# Minibinder swaps against a halobacterial output domain

The target is the Halobacterial output domain-containing protein.

Target sequence: MTDDADPRADGDSGADQGPGDTFGVGIQVTAEEFRFVVHVPSDIDAGWTDPEAFQRRIEATTWEVLDREETLRAVGATAEEGETVTLGTVTMRPDGTVVSHGLAAPGRD

Starting binder: SRRARLLIVIRTKDEPEEVRKTKKKADKVVERIKKSKYYKLERVEVEPDKYGYVNIKIIFYYAN

Structure prediction before any mutation:
Amino acid sequence: MTDDADPRADGDSGADQGPGDTFGVGIQVTAEEFRFVVHVPSDIDAGWTDPEAFQRRIEATTWEVLDREETLRAVGATAEEGETVTLGTVTMRPDGTVVSHGLAAPGRD
Amino acid sequence: SRRARLLIVIRTKDEPEEVRKTKKKADKVVERIKKSKYYKLERVEVEPDKYGYVNIKIIFYYAN
Repeated sequence: MTDDADPRADGDSGADQGPGDTFGVGIQVTAEEFRFVVHVPSDIDAGWTDPEAFQRRIEATTWEVLDREETLRAVGATAEEGETVTLGTVTMRPDGTVVSHGLAAPGRD
Repeated sequence: SRRARLLIVIRTKDEPEEVRKTKKKADKVVERIKKSKYYKLERVEVEPDKYGYVNIKIIFYYAN
């Protein structure tokens, strides 16, 4: 509970829900397959133990922003085997709310 | 046919307390994947890297 030094100290700020956590998103290219990679910082909230809450939302967000076929084609054309090509980041809260994202297909010129 | 696999990487300092805490988080993720009708667990790998970190890799795929 916050200390109340003044009854109306902050009246209007509303609850900042926190900035969420930022995940790295990439595609790993192997001889056999493409792998959708999510990089998770070790210090994030324990709520990130639910892959249906975060993995599905990150995948959905990625393919809503980027064209899946064009992106995978670009990755396949620019990446070497074993390489993970970053697509950018997604920032989410533990409840699955997407706060923001910075996603870009590689090599799109 | 080529199947898309999924990879979650959790990276932490290679220190016993940090690795232990991170493994607990990874175990919870693994338990959720095991209970999911949407995903299937393939394996978990724990690999130190040359930069003083440990990478916990959870490899799984769509159950289809």

All structures and outcomes here come from computation, not from experiment.

## Design 1

Binder Leu6, in the first strand, grazes target Phe36, Gln55 and Glu59. Does swapping Leu6 to His favour or disfavour binding?

Prediction: It strongly disfavours binding. The binder cannot be placed reliably, perhaps because a polar ring fits poorly beside target Phe36. The starting binder remains the parent sequence, which changes only when a design improves on it.

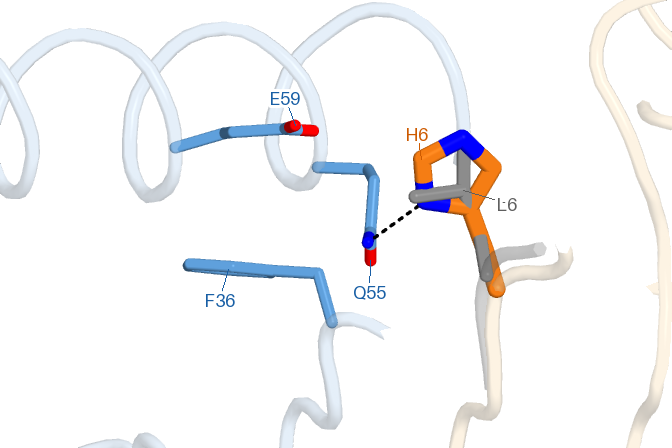
Leu6 to His beside target Phe36, Gln55 and Glu59, with the old side chain gray, the new one orange and target residues blue. Throughout, dashed lines are the polar contacts of just the one model drawn; only those that persist from model to model count as bonds in the text.

## Design 2

Binder Arg2, in a loop, rests against target Glu33. How would you characterise the effect of Arg2 to Lys?

Prediction: Unfavourable: binding is expected to suffer. No dependable binding arrangement emerges. Since the charge is preserved, arginine's reach or broad tip may matter.

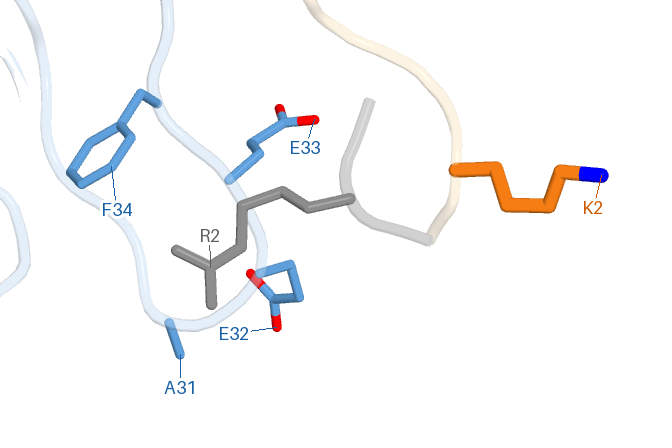
Arg2 to Lys, overlaid on the parent's pose, near target Glu32, Glu33 and Phe34.

## Design 3

Binder Arg43, in the second strand, lies near the similarly charged target Arg35. Will the Arg43 to Pro variant bind worse?

Prediction: Yes, far worse. Its position on the target is uncertain. Proline lacks a backbone NH and probably disrupts the strand, outweighing any relief from repulsion.

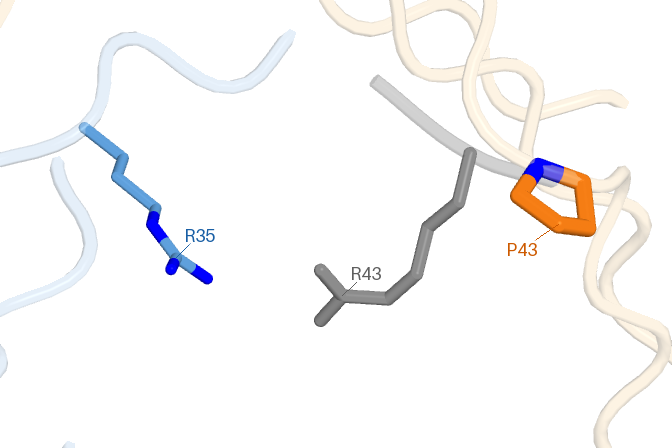
Arg43 to Pro near target Arg35.

## Design 4

In the binder's first strand, Ile8 touches target Phe54, while Val9 meets target His39 and pairs backbones with Val38 and Val40. With Ile8 to Trp and Val9 to Ser, is binding up, down or flat?

Prediction: Down. The complex cannot be modelled with confidence. Tryptophan may crowd the interface or serine may loosen the strand, but their effects cannot be separated.

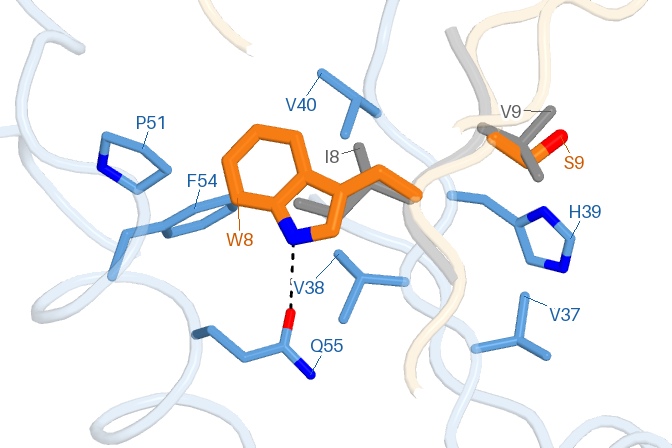
Ile8 to Trp and Val9 to Ser near target Val38, His39, Val40 and Phe54.

## Design 5

Binder Ile59, in the third strand, has no lasting contact with the target. What consequence does Ile59 to Tyr have for binding?

Prediction: Modelled binding becomes much stronger. Tyr59 lies against target Arg35, which gains a salt bridge to binder Glu42 and a hydrogen bond to binder Leu6's backbone. Leu6 also settles against target Gln55, while binder Lys25 loses its bond to target Ile44 and binder Val29 leaves target Thr49. The ring plausibly holds Arg35 in place for its new partners. Tyr59 joins the parent sequence.

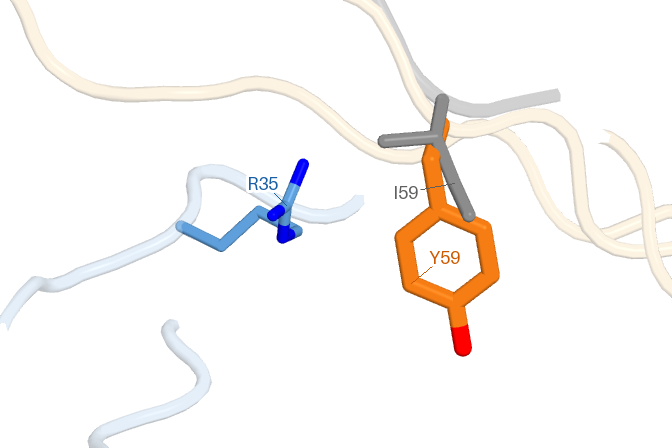
Ile59 to Tyr beside target Arg35.

## Design 6

Binder Arg11, in the first strand, only brushes target Val40 and Ser42. Does Arg11 to Gln favour or disfavour binding?

Prediction: It disfavours binding. Gln11 keeps the same faint contacts, and binder Lys25 regains its bond to target Ile44's backbone. These contacts do not explain the decline.

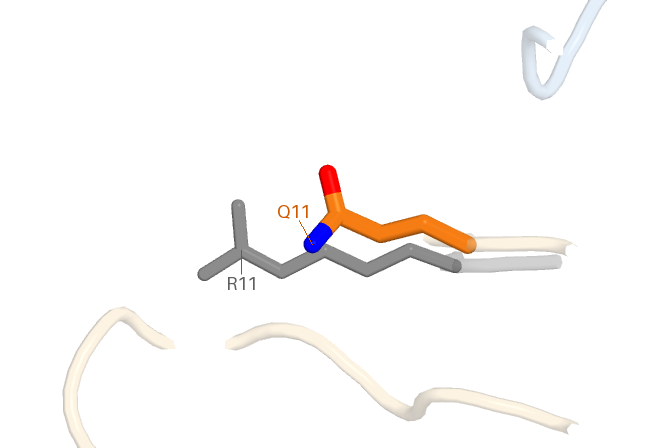
Arg11 to Gln, with no target residue close enough to draw.

## Design 7

Binder Arg32, in the helix, forms a salt bridge with target Asp50, touches Pro51 and hydrogen-bonds to Thr49's backbone. How would you characterise the effect of Arg32 to Leu?

Prediction: Very unfavourable: computed binding suffers greatly. Leu32 retains only the Pro51 contact. A greasy side chain probably suits these acidic surroundings poorly.

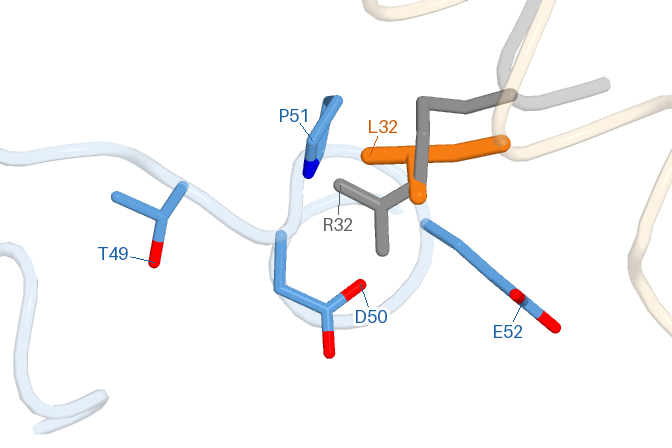
Arg32 to Leu beside target Thr49, Asp50, Pro51 and Glu52.

## Design 8

Binder Leu7, in the first strand, touches target Arg35 and Val37 and pairs backbones with Phe36 and Val38. Will the Leu7 to Val variant bind worse?

Prediction: Yes, far worse. Val7 keeps those contacts, but binder Leu6 loses its backbone bond to target Arg35. Leucine's extra length may help position that arginine.

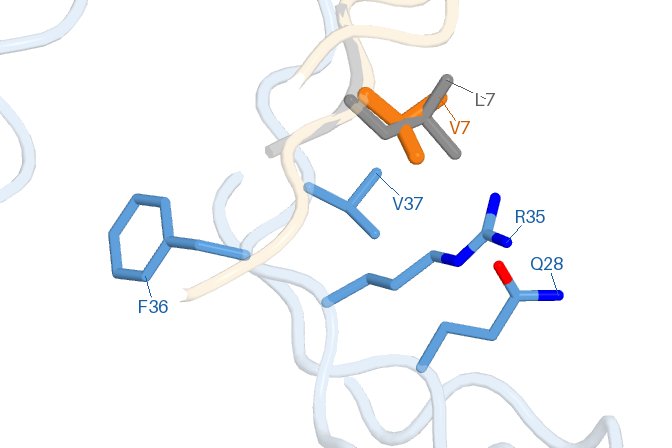
Leu7 to Val near target Gln28, Arg35, Phe36 and Val37.

## Design 9

Binder Arg32 still engages target Thr49, Asp50 and Pro51. With Arg32 to Lys, is binding up, down or flat?

Prediction: Flat. Lys32 touches only Pro51, while binder Lys25 regains its bond to target Ile44 and binder Val29 returns to target Thr49. The salt bridge seems dispensable if position 32 stays polar. The parent sequence keeps arginine.

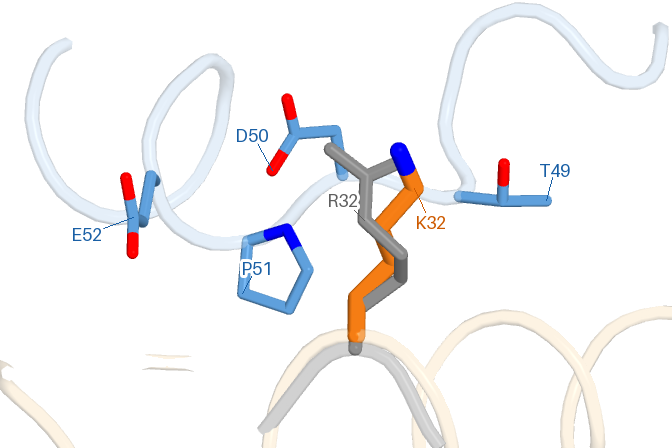
Arg32 to Lys beside target Thr49, Asp50, Pro51 and Glu52.

## Design 10

Binder Tyr38, in a loop, skims target Arg56, and binder Tyr39, in the second strand, leans on target Glu52. What consequence do Tyr38 to Trp and Tyr39 to Asp have together?

Prediction: Modelled binding becomes much weaker. Trp38 just reaches Glu52, and Asp39 makes no persistent contact. Aspartate may be repelled by Glu52, though either swap could be responsible.

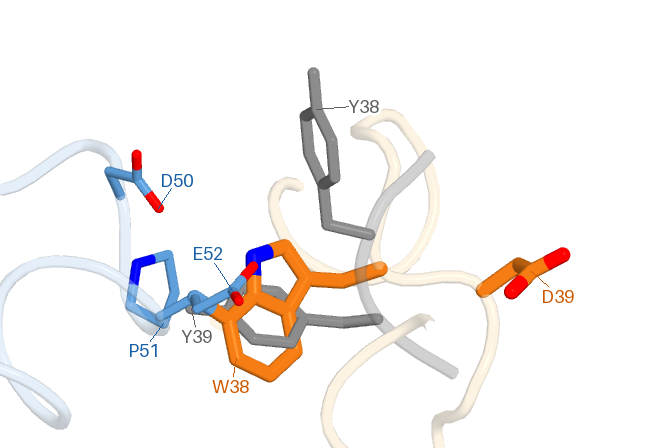
Tyr38 to Trp and Tyr39 to Asp near target Asp50, Pro51 and Glu52, with the parent overlaid on the new pose.

## Design 11

Binder Tyr62, in the third strand, rests against target Glu59 and hydrogen-bonds to it. Does Tyr62 to Ile favour or disfavour binding?

Prediction: It disfavours binding. Ile62 has no stable hold on the target, probably because it lacks tyrosine's reach and hydroxyl.

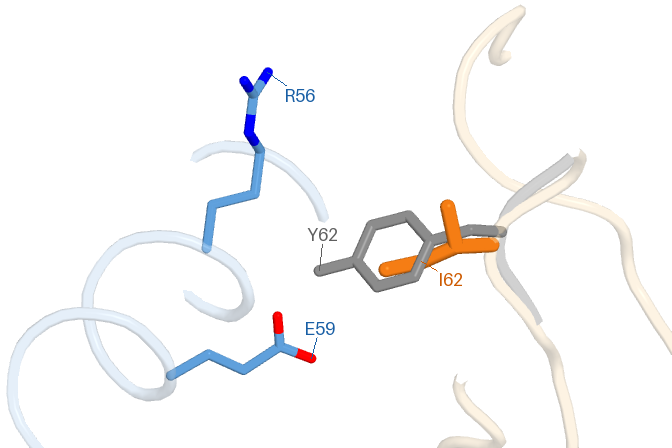
Tyr62 to Ile near target Arg56 and Glu59.

## Design 12

Binder Lys25, in the helix, touches target Ile44 and hydrogen-bonds to Ser42's backbone. How would you characterise the effect of Lys25 to Ile?

Prediction: Neutral: expected binding is essentially unaltered. Ile25 keeps the Ile44 contact without the hydrogen bond, suggesting that nonpolar contact suffices here. The parent sequence stays unchanged.

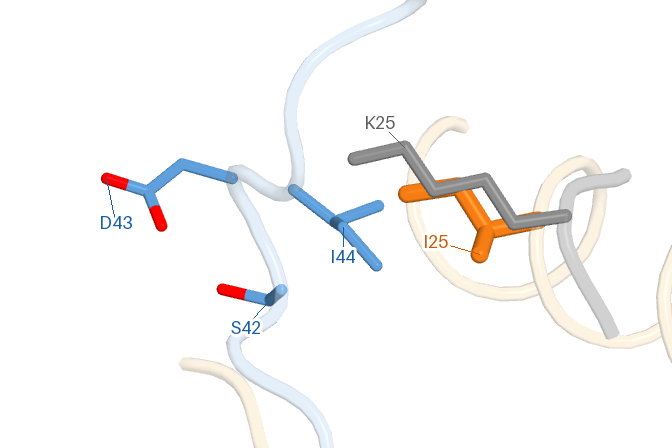
Lys25 to Ile beside target Ser42, Asp43 and Ile44.

## Design 13

Binder Leu6 now sits against target Gln55, with its backbone bonded to target Arg35. Will the Leu6 to Val variant bind worse?

Prediction: Yes, far worse. Val6 still meets Gln55 but loses the Arg35 bond. Binder Tyr62 also loses its bond to target Glu59, although binder Lys25 regains its bond to target Ile44. The shorter, branched valine may shift how the strand sits.

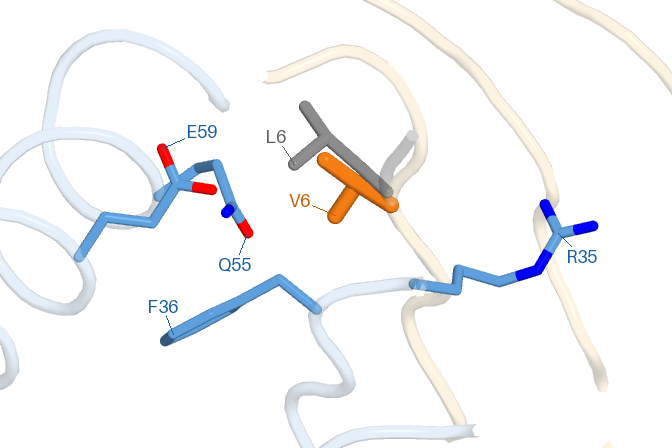
Leu6 to Val near target Arg35, Phe36, Gln55 and Glu59.

## Design 14

On the binder's helix, Lys25 contacts target Ser42 and Ile44, and Arg32 contacts target Thr49, Asp50 and Pro51. With Lys25 to Ile and Arg32 to Ser, is binding up, down or flat?

Prediction: Up. Ile25 nestles against Ser42 and Ile44. Ser32 touches Pro51 and hydrogen-bonds to Asp50 and target Glu52's backbone. Binder Tyr39 reaches target Arg56, while binder Leu6 leaves target Gln55.

A small polar residue may let the helix sit closer. Ile25 alone is neutral, but Ser32 is untested alone, so the gain may require both. Both enter the parent sequence.

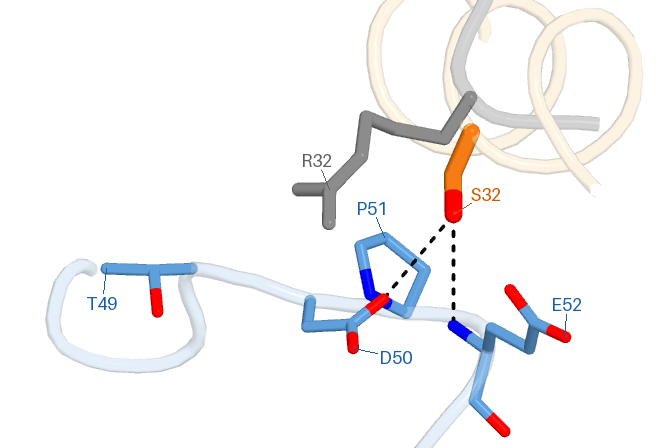
Arg32 to Ser beside target Thr49, Asp50, Pro51 and Glu52.

## Design 15

Binder Leu6 now contacts target Phe36, and binder Leu7 lies along target Arg35 to Val38. What consequence do Leu6 to Trp and Leu7 to Met have together?

Prediction: Computed binding becomes weaker. Met7 preserves leucine's contacts and Trp6 touches target Phe36, Gln55 and Glu59, but binder Tyr62 loses its hold on Glu59. Tryptophan may displace Tyr62, although neither swap is tested separately.

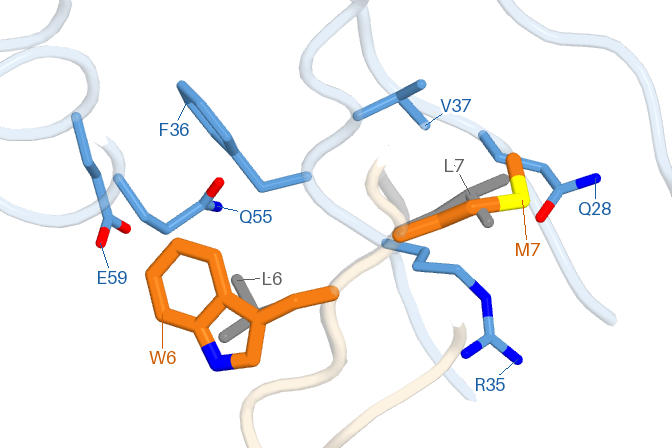
Leu6 to Trp and Leu7 to Met near target Arg35, Phe36, Val37, Gln55 and Glu59.

## Design 16

Binder Thr12, in the first strand, lightly touches target Ser42, and binder Tyr62 hydrogen-bonds to target Glu59. Do Thr12 to Arg and Tyr62 to Phe together favour or disfavour binding?

Prediction: They strongly disfavour binding. Arg12 rests on Ser42, while Phe62 scarcely reaches Glu59. Losing the hydroxyl is a plausible cause, consistent with Ile62, but Arg12 may contribute.

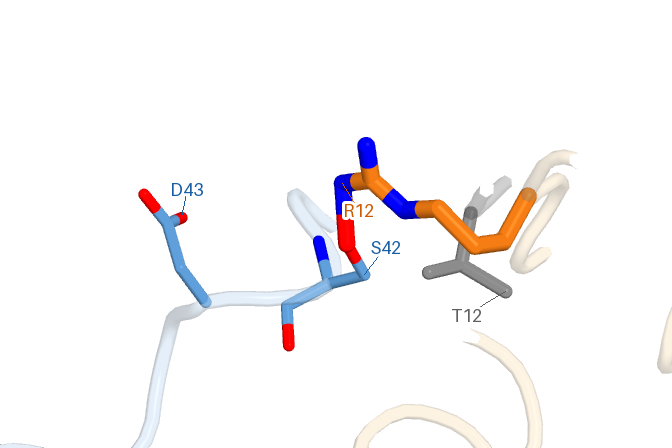
Thr12 to Arg near target Ser42 and Asp43.

## Design 17

Binder Ala4, in the first strand, makes no sustained target contact. How would you characterise the effect of Ala4 to Leu?

Prediction: Favourable: binding is expected to improve. Leu4 reaches target Phe34, Arg35, Phe36 and Arg68, probably filling a partly aromatic hollow. Binder Tyr39 gains contact with target Glu59, although binder Ser32 loses its bond to target Asp50 and binder Arg5 nears the like-charged target Arg35. Leu4 is kept.

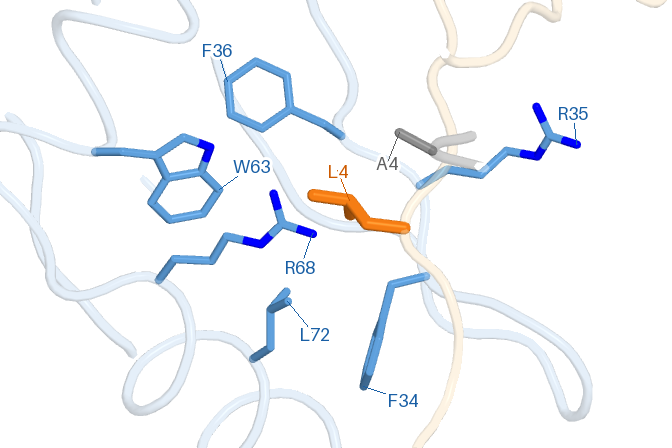
Ala4 to Leu among target Phe34, Arg35, Phe36, Trp63, Arg68 and Leu72.

## What the target wants from a binder

The best design is Design 17, combining Ala4 to Leu, Lys25 to Ile, Arg32 to Ser and Ile59 to Tyr. It is predicted to bind far better than the start, with a confidently modelled interface.

Final binder: SRRLRLLIVIRTKDEPEEVRKTKKIADKVVESIKKSKYYKLERVEVEPDKYGYVNIKIYFYYAN

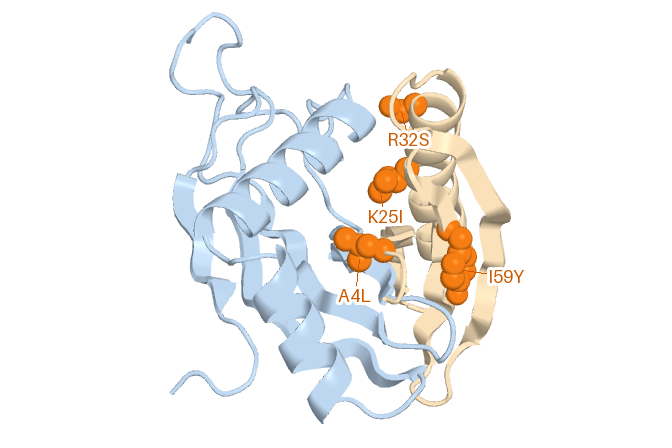
The final complex, with the target pale blue, the binder pale orange and side chains that differ from the start as orange spheres.

The predictions favour a binder strand whose backbone, at positions 3, 5, 7 and 9, pairs with the target from Phe34 to Val40. Leucine is preferred at binder positions 4, 6 and 7, and arginine at 2 and 11. Binder Tyr59 supplies a ring against target Arg35, which binder Glu42 also holds, while binder Tyr39 and Tyr62 hydrogen-bond to target Glu59. On the binder's helix, position 25 accepts lysine or isoleucine and position 32 prefers a polar side chain, with Ile25 plus Ser32 the best pairing tried.

In the binder, the predictions argue against valine at 6 or 7, histidine at 6, leucine at 32, proline at 43 and isoleucine at 62. They also disfavour the pairs Trp8 with Ser9, Trp38 with Asp39, Trp6 with Met7, and Arg12 with Phe62.